Client: The target is a DinB-like domain-containing protein from Emticicia.

Target sequence: MTLEERKFPIGKWIPENSYSAEVIAQNIVIIEQYPAKYEQLTKHLSADELAKSYREGGWSIHTLVVHISDMHILHFARFKQALCEDNPQGFGPNINGWANNPEVPSVPLADALLLLEATHKRWTHLLKTMSSEDFNRTFFHVGRQINLTLAQALHMAAWHCVHHLEHIKIALENPE

Starting minibinder: SEELDENGKTALQRAEERIIRTQRRRMKEAFERLIELKRAAKRSGEAEEEYKQLFRFLASEEDSPVSPEEYQRIVDKN

Co-folded model of the target and the binder:
């Protein structure tokens, strides 16, 4: 595998031109069901396996699970921001700062998996109550310097779920 | 859900396959557009502005970001 294939196994996130009700429903299925995929792939891994990475200089499997559980708090929160405010500035984290924070190596994997599961359950509940008009509401995404609709944010989050699960598979199957 | 469609796939499998297929295709299309805009930017301020916006978008990533310098290197080689 090339370095680019290791970094972006399904390509970068690119928004679609429009999102049908069927595509929105498909992206909700990913949000709803993906915590179980992370748990199934990682909960029985040894310490040596959890230390593996998908690329040289990349995050370990352990850091990847902590990272997605942390970031998806913010992904979920941006939905609440956009539903309650007019085009708010979405929460914009220091991604590398969070992933490299001193407590991360000692986070129990089970706690990260529990957080991811609970976040996605609350998030899925919210998503299933939203109207088509609600999915057209927006927030400003600081890191990308653009406005995103909630349909686009849902798509980005679904992509993010698949993206990091592929990193974990690469780390297990094609380590550097 | 474990309910299978007429092709033997779950709802999750269909969602995964769609997102993987479409994102790979659109990423390729976005890079081709970026190269096209870079060439046009030498003759047009509008093309230069559009190039900068697309480049910034493609360089921006929440997870395992590719630095703006890395993206510039990729574009310059094509």
């Amino acid at each position: 595998m090339t370095l680019e294939e290791r970094k972006f196994p399904i390509g970068k996130w690119i928004p679609e031109n429009s999102y049908s009700a069927e595509v929105i429903a498909q992206n909700i299925v990913i949000i709803e069901q993906y915590p179980a995929k992370y748990e199934q792939l990682t909960k029985h891994l040894s310490a040596d396996e959890l230390a593996k990475s998908y690329r040289e200089g990349g995050w370990s499997i352990h850091t990847l699970v902590v990272h997605i559980s942390d970031m998806h708090i913010l992904h979920f929160a941006r939905f609440k921001q956009a539903l309650c405010e007019d085009n708010p500035q979405g929460f914009g984290p220091n991604i590398n700062g969070w992933a490299n924070n001193p407590e991360v190596p000692s986070v129990p994997l089970a706690d990260a998996l529990l957080l991811l599961e609970a976040t996605h359950k609350r998030w899925t509940h919210l998503l299933k109550t939203m109207s088509s008009e609600d999915f057209n509401r927006t927030f400003f995404h600081v890191g990308r310097q653009i406005n995103l609709t909630l349909a686009q944010a849902l798509h980005m989050a679904a992509w993010h779920c698949v993206h990091h699960l592929e990193h974990i598979k690469i780390a297990l199957e094609n380590p550097e | 859900s474990e309910e299978l469609d007429e092709n033997g796939k779950t709802a999750l499998q269909r969602a995964e396959e769609r997102i993987i297929r479409t994102q790979r295709r659109r990423m390729k299309e976005a890079f081709e557009r970026l190269i096209e805009l870079k060439r046009a930017a030498k003759r047009s301020g509008e093309a230069e502005e559009e190039y900068k916006q697309l480049f910034r978008f493609l360089a921006s990533e929440e997870d395992s970001p590719v630095s703006p310098e890395e993206y510039q290197r990729i574009v310059d080689k094509n």

None of these binders has been made or assayed, so all structures and binding outcomes are predictions.

What happens with isoleucine in place of Leu12 and aspartate in place of Glu16, in the binder's first helix?

Consultant: Predicted binding is about the same, so the starting design remains the incumbent, the one to beat. Isoleucine nestles against the same target residues as leucine, including Val29, Ile30 and Tyr34. Aspartate keeps the hydrogen bond to the target's Tyr34 and the salt bridge with its Lys37.

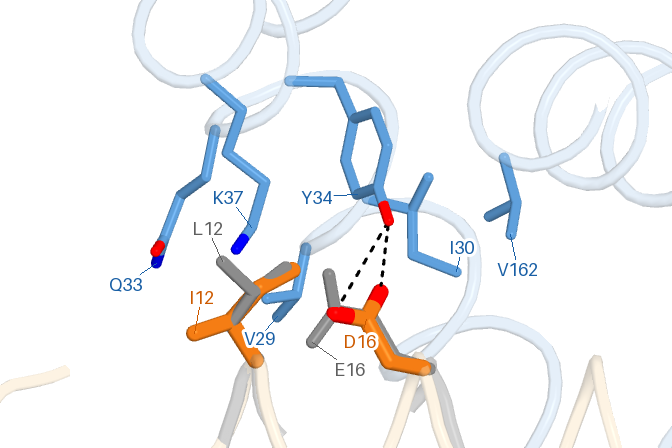
Isoleucine in place of Leu12 and aspartate in place of Glu16, with old side chains gray, new ones orange, and target residues, including Ile30, Tyr34 and Lys37, blue. Throughout, dashed lines are the polar contacts of just the one model drawn; the description keeps to bonds found in a majority of the models.

Client: What about threonine in place of Gln23 in the first helix, with aspartate in place of Ser64 in the loop?

Consultant: This mutant is predicted to bind better and becomes the incumbent. Asp64 keeps serine's hydrogen bond to the target's Tyr54 and adds salt bridges with its Lys7 and Arg55. Thr23 gives up hydrogen bonds to the target's His155 and Ile14 backbone. The new charge pairs may outweigh that loss, but the two effects cannot be separated.

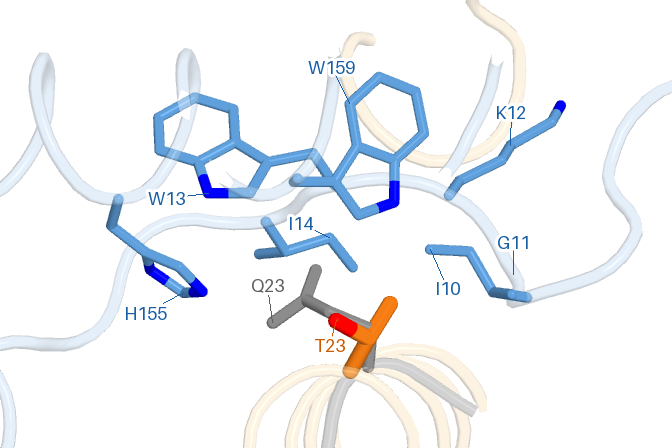
Threonine in place of Gln23, near the target's Trp13, Ile14, His155 and Trp159.

Client: And arginine in place of Met27 in the first helix, with glutamate in place of Leu58 in the second?

Consultant: The calculation disfavors it. Arg27 pairs with the target's Glu4 but abandons methionine's packing against its Gly11 and Lys12. Glu58 retains a backbone hydrogen bond while losing leucine's contact with the target's Ile14. A salt bridge may be poor payment for that packing.

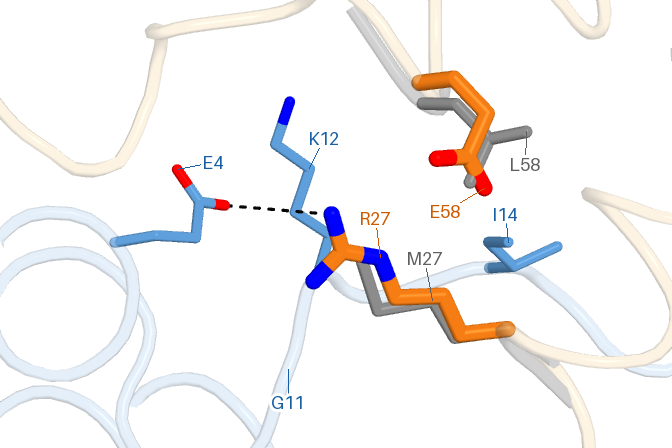
Arginine in place of Met27 and glutamate in place of Leu58, with the target's Glu4, Gly11, Lys12 and Ile14.

Client: How do valine in place of Thr23 and histidine in place of Arg26 fare, both in the first helix?

Consultant: Predicted binding is weaker. Valine touches the same residues as threonine. Histidine hydrogen-bonds to the target's Glu16, whereas arginine forms a salt bridge there and also reaches the target's Ile14 and Pro15 backbone. The binder's Arg25 loses its salt bridge too. Either substitution could be responsible.

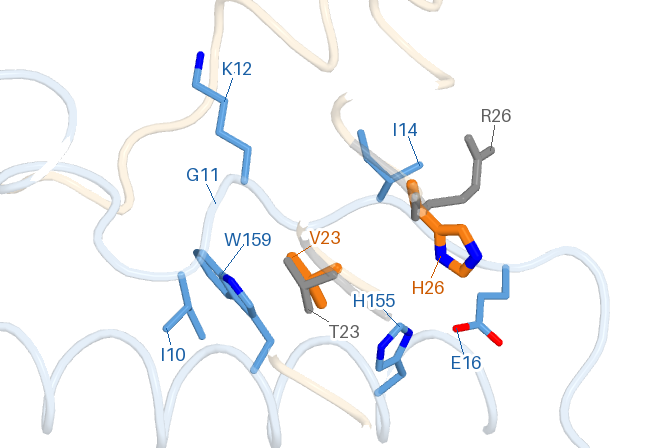
Valine in place of Thr23 and histidine in place of Arg26, with the target's Gly11, Ile14, Glu16 and Trp159.

Client: What about tyrosine in place of Met27, with aspartate in place of Pro65 in the loop?

Consultant: That comes out ahead in the prediction and is the new incumbent. Tyrosine preserves the packing against the target's Gly11 and Lys12. Asp65 stays against the target's Trp59, gaining a hydrogen bond to its Tyr54 and a salt bridge with its Arg55. An acid plausibly suits this basic patch, though tyrosine may contribute as well.

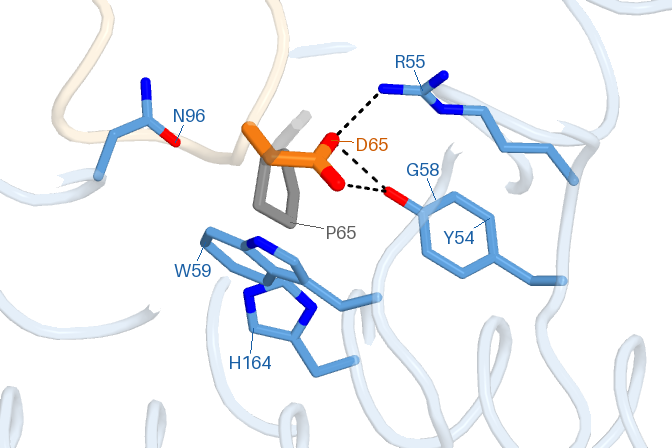
Aspartate in place of Pro65, beside the target's Tyr54, Arg55 and Trp59.

Client: And tyrosine in place of Phe57 in the second helix, with asparagine in place of Asp65?

Consultant: This mutant is predicted to bind worse. Tyr57 hydrogen-bonds to the target's Arg144 and Trp13 backbone, but no longer lies against Trp13 or Pro15. Neutral Asn65 lets go of the target's Tyr54, Arg55 and Trp59, contacting its Lys7 and Lys12 instead. Both lost ring packing and lost charge could matter.

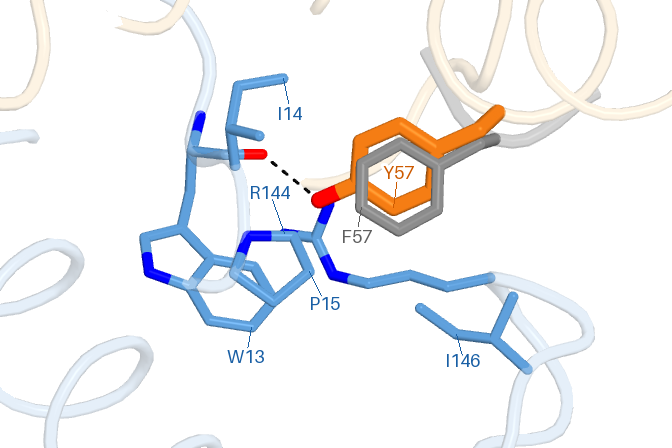
Tyrosine in place of Phe57, among the target's Trp13, Pro15, Arg144 and Ile146.

Client: In the loop, what do aspartate in place of Glu62 and histidine in place of Asp63 do?

Consultant: They are disfavored by the calculation. Glu62 reaches the target's Arg78 for a salt bridge and its His141 for a hydrogen bond, and the shorter aspartate makes neither. His63 stays against the target's Trp159 but lacks the salt bridges to its Lys12 and Arg144. Reach at position 62 may matter, though it is not isolated here.

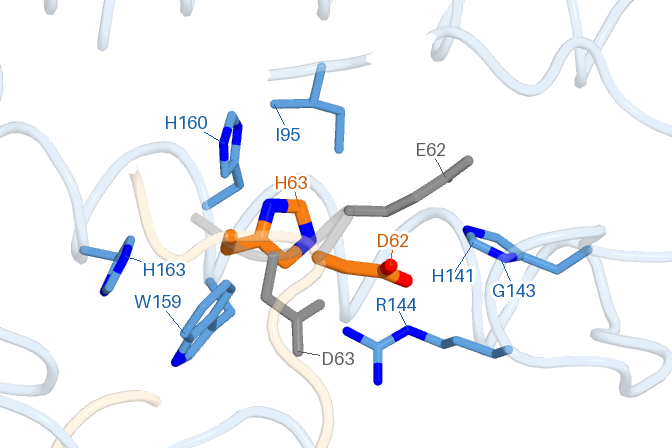
Aspartate in place of Glu62 and histidine in place of Asp63, with the target's Ile95, His141, Arg144 and Trp159.

Client: What about alanine in place of Arg26, with aspartate in place of Glu70 in the third helix?

Consultant: The prediction is essentially level, and the incumbent stays. Ala26 still touches the target's Ile14 but loses arginine's polar bonds. Asp70 forfeits the salt bridges to the target's Lys7 and Arg55. Those charge pairs may be worth little, as is common where water competes for them.

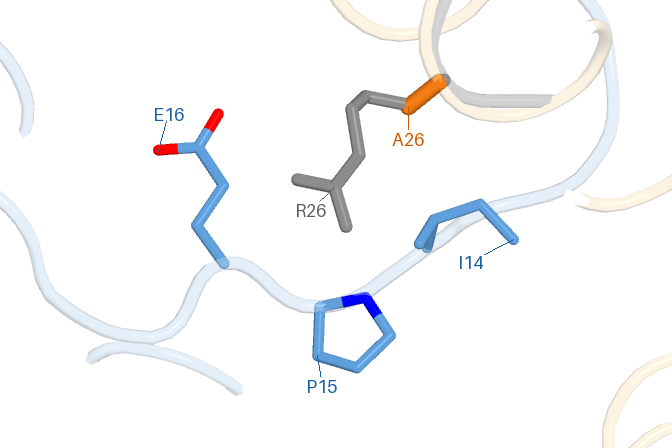
Alanine in place of Arg26, beside the target's Ile14, Pro15 and Glu16.

Client: And serine in place of Ala15 in the first helix, with threonine in place of Ser60 in the loop?

Consultant: The pair comes out behind in the prediction. Ser15 adds a hydrogen bond to the backbone of the target's Gln26, but Thr60 only grazes the target's Arg144, where serine sits snugly. The binder's Phe57 also loses its backbone bond to that arginine, and Glu62 its salt bridge. Threonine's branch may unsettle the loop.

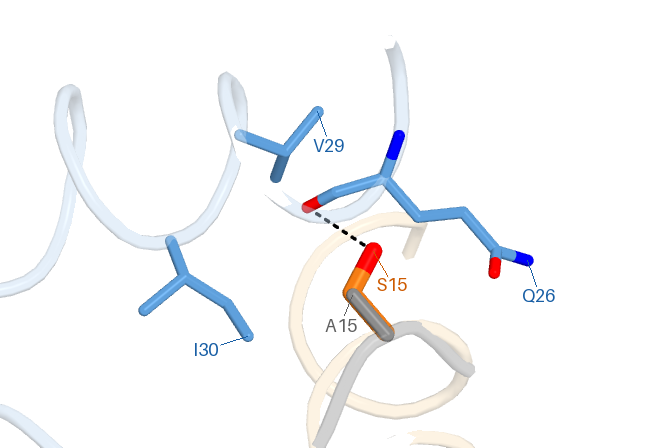
Serine in place of Ala15, near the target's Gln26, Val29 and Ile30.

Client: How about threonine in place of Arg18 in the first helix, with valine in place of Asp64?

Consultant: Binding is predicted to be weaker. Thr18 loses arginine's contact with the target's Val23. Val64 rests on the target's Ile95, while Asp64 makes only glancing contacts in this incumbent, so broken salt bridges do not explain it. The binder's Arg56, Phe57 and Ser60 lose contacts around the target's Arg144 and Gln145, suggesting an indirect cost.

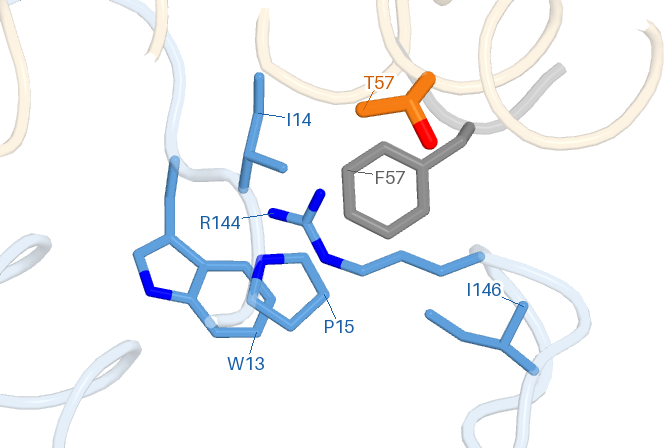
Valine in place of Asp64, with the target's Phe8, Trp59, Ile95 and His163.

Client: What about isoleucine in place of Arg24 in the first helix, with threonine in place of Phe57, a mutant that precedes the Thr18 and Val64 pair and starts from the same incumbent?

Consultant: It is disfavored by the calculation. Ile24 still touches the target's Ile10, but its side chain cannot hydrogen-bond to the neighboring Pro9 backbone. Thr57 makes only faint contacts, where phenylalanine spreads across the target's Trp13, Ile14, Pro15, Arg144 and Ile146. Threonine is probably too small and polar for that patch.

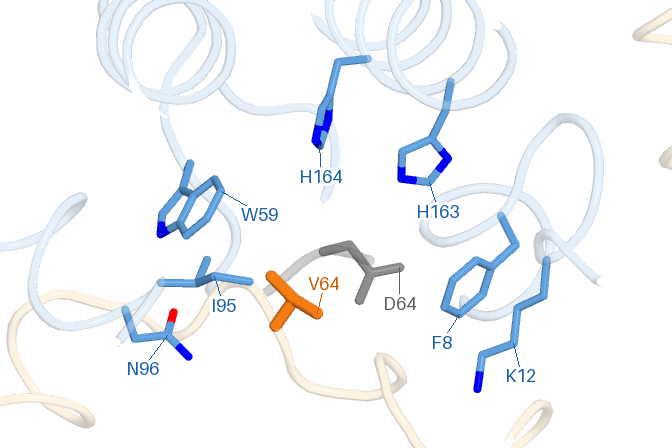
Valine in place of Asp64, with the target's Phe8, Trp59, Ile95 and His163.

Client: What happens with arginine in place of Ile20 and glutamine in place of Thr23, both in the first helix?

Consultant: Predicted binding is stronger, making this the incumbent. Arginine's long stem keeps isoleucine's packing against the target's Ile10 and Val162, while its tip pairs with the target's Glu166, despite Lys169 nearby. Gln23, the original residue, recovers contact with the target's Trp13 and hydrogen bonds to its His155 and Ile14 backbone. Both add polar bonds while still packing, and either could drive the gain.

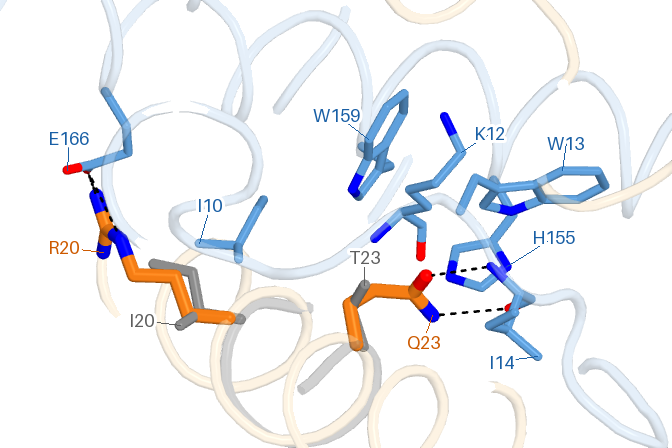
Arginine in place of Ile20 and glutamine in place of Thr23, with the target's Ile10, Trp13, His155 and Glu166.

Client: And histidine in place of Arg24, with glycine in place of Glu70?

Consultant: This mutant falls behind in the prediction. His24 trades arginine's bond to the target's Pro9 and packing against its Ile10 for a bond between backbones. Gly70 has no lasting contact. Since losing Glu70's salt bridges is tolerated in the aspartate mutant, likelier causes are the missing Arg24 or glycine loosening the helix.

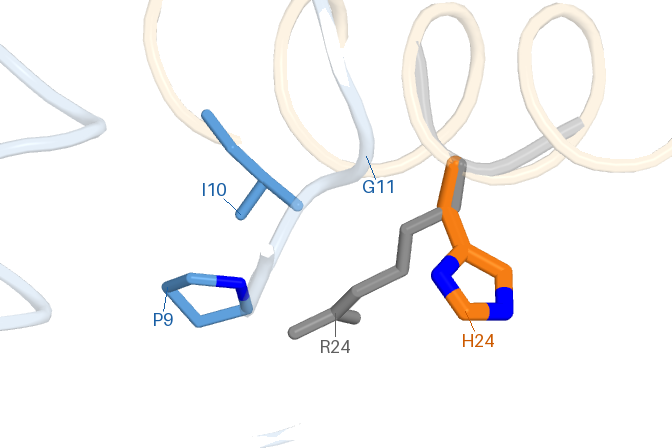
Histidine in place of Arg24, beside the target's Pro9, Ile10 and Gly11.

Client: What about arginine in place of Gln23, with glycine in place of Phe57?

Consultant: It is predicted to bind worse. Arg23 retains glutamine's hydrogen bonds and adds a salt bridge with the target's Glu16, but leaves its Trp13. Gly57 keeps only the backbone bond to the target's Arg144. Stripping the hydrophobic cover from the Trp13 patch seems the likely cost.

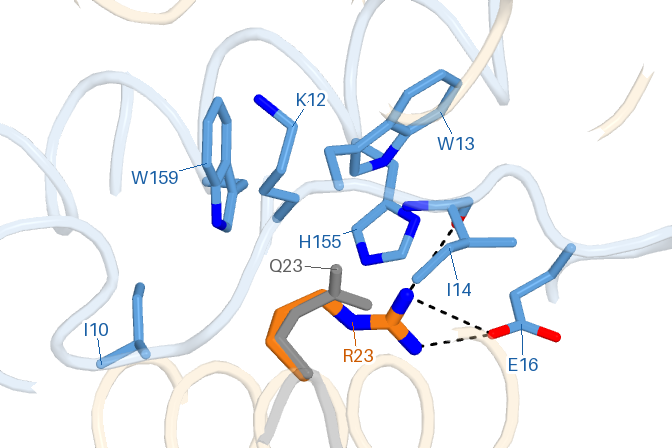
Arginine in place of Gln23, among the target's Trp13, Glu16, His155 and Trp159.

Client: How do tyrosine in place of Ala15 and methionine in place of Asp63 fare?

Consultant: The calculation has no clear preference, so neither is kept. Tyr15 hydrogen-bonds to the target's Asn27. Met63 exchanges a salt bridge with the target's Arg144 for packing against its His75, Met156 and His160. Meanwhile the binder's Leu12 loses much of its packing, so gains and losses may cancel.

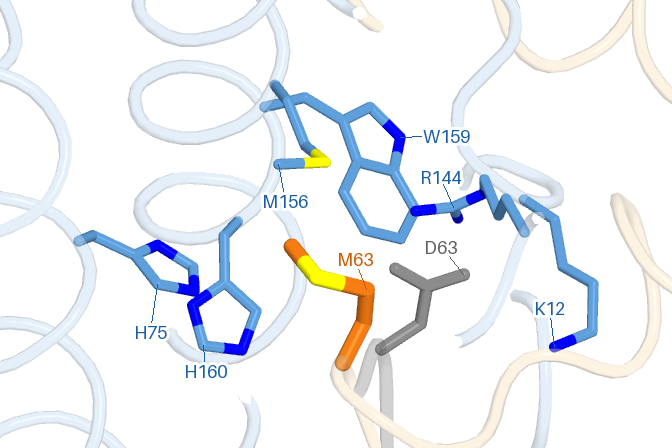
Methionine in place of Asp63, with the target's His75, Arg144, Met156, Trp159 and His160.

Client: And histidine in place of Arg18, with tyrosine in place of Arg20?

Consultant: Predicted binding hardly moves, and the incumbent stands. His18 meets the target's Glu16 with a hydrogen bond instead of a salt bridge. Tyr20 lies against the target's Ile10 and Glu166 without a charge pair. Neither position appears to require a positive charge.

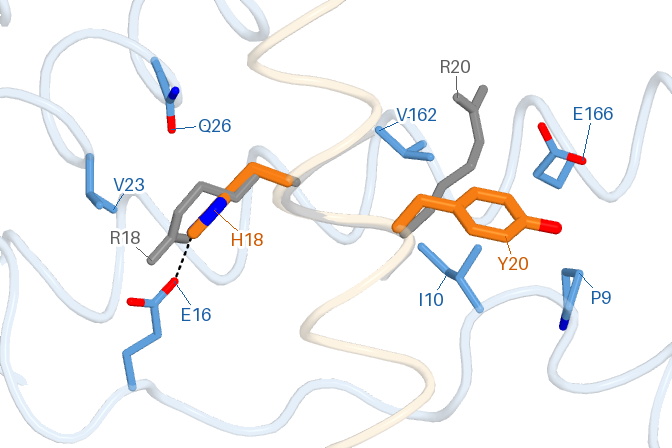
Histidine in place of Arg18 and tyrosine in place of Arg20, with the target's Ile10, Glu16, Val23 and Glu166.

Client: What about leucine in place of Phe57, with aspartate in place of Ser60?

Consultant: It roughly ties in the prediction and is not carried forward. Leucine still covers the target's Trp13 and Pro15, though not its Ile146. Asp60 gains a salt bridge with the target's Arg144 as the binder's Asp63 loses one. A sizable aliphatic group can apparently stand in for the ring, at least alongside Asp60.

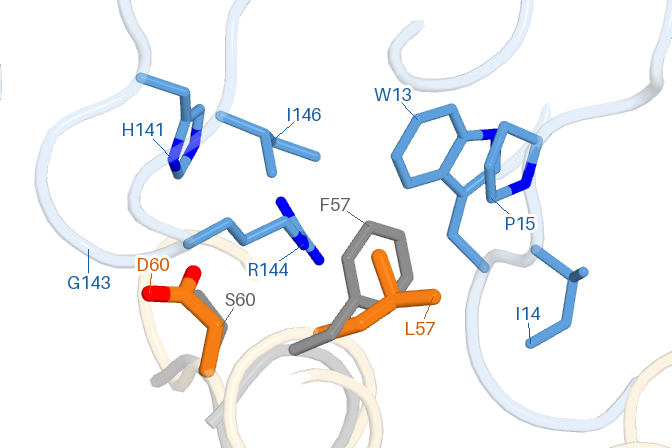
Leucine in place of Phe57 and aspartate in place of Ser60, with the target's Trp13, Pro15, Arg144 and Ile146.

Client: And serine in place of Glu16, with glutamate in place of Ala30, both in the binder's first helix?

Consultant: Predicted binding is much the same, leaving the incumbent in place. Ser16 touches the target's Tyr34 but loses the hydrogen bond to it and the salt bridge with the target's Lys37. The binder's Arg20 picks up a bond to that tyrosine, perhaps compensating. Glu30 rests on the target's Ile14, as alanine does.

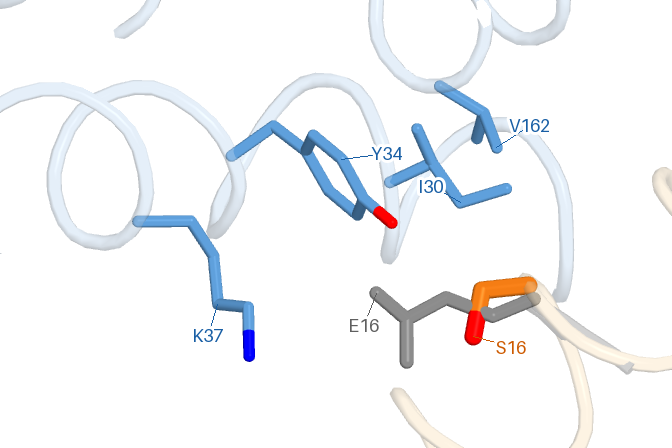
Serine in place of the binder's Glu16, near the target's Tyr34 and Lys37.

Client: Which design is best overall?

Consultant: The one carrying Arg20, Tyr27, Asp64 and Asp65, with Gln23 restored. It is predicted to bind far better than the start, and its interface is modelled with confidence.

Final sequence: SEELDENGKTALQRAEERIRRTQRRRYKEAFERLIELKRAAKRSGEAEEEYKQLFRFLASEEDDDVSPEEYQRIVDKN

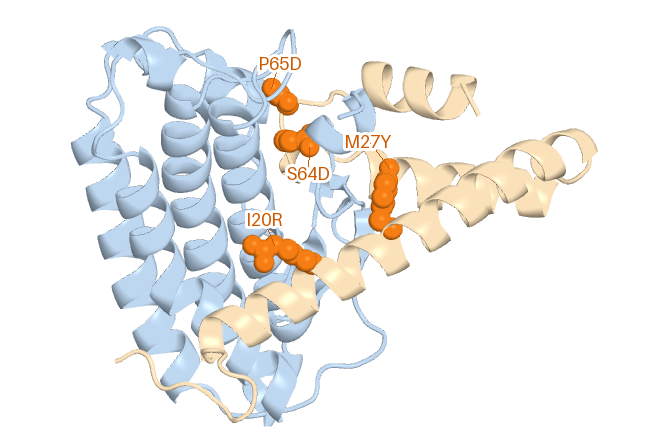
The whole final complex, with the target pale blue, the binder pale orange and side chains that differ from the start as orange spheres.

Client: What does this target want from a binder?

Consultant: The substitutions come in pairs, so lessons about single positions are inferences. In the binder's first helix, the predictions favor designs with hydrophobic Leu12 and Ile19 around the target's Ile30, a long or bulky residue at 20, hydrogen-bonding Gln23 and Arg24, and an uncharged packing residue such as tyrosine at 27. At 57 they favor phenylalanine, or possibly leucine, over the target's Trp13 and Pro15. In the loop they favor acids: Glu62 reaching the target's Arg78, Asp65 beside its Tyr54 and Arg55, and Asp64, whose role is less clear.

They disfavor mutants that make position 57 small or polar, shorten Glu62, neutralize Asp65, replace Arg24, or put beta-branched residues at 60 or 64. The binder's salt bridges at 16, 18, 20, 26, 63 and 70 look negotiable, and gaining a new one at the expense of hydrophobic packing tends to come out behind in the prediction.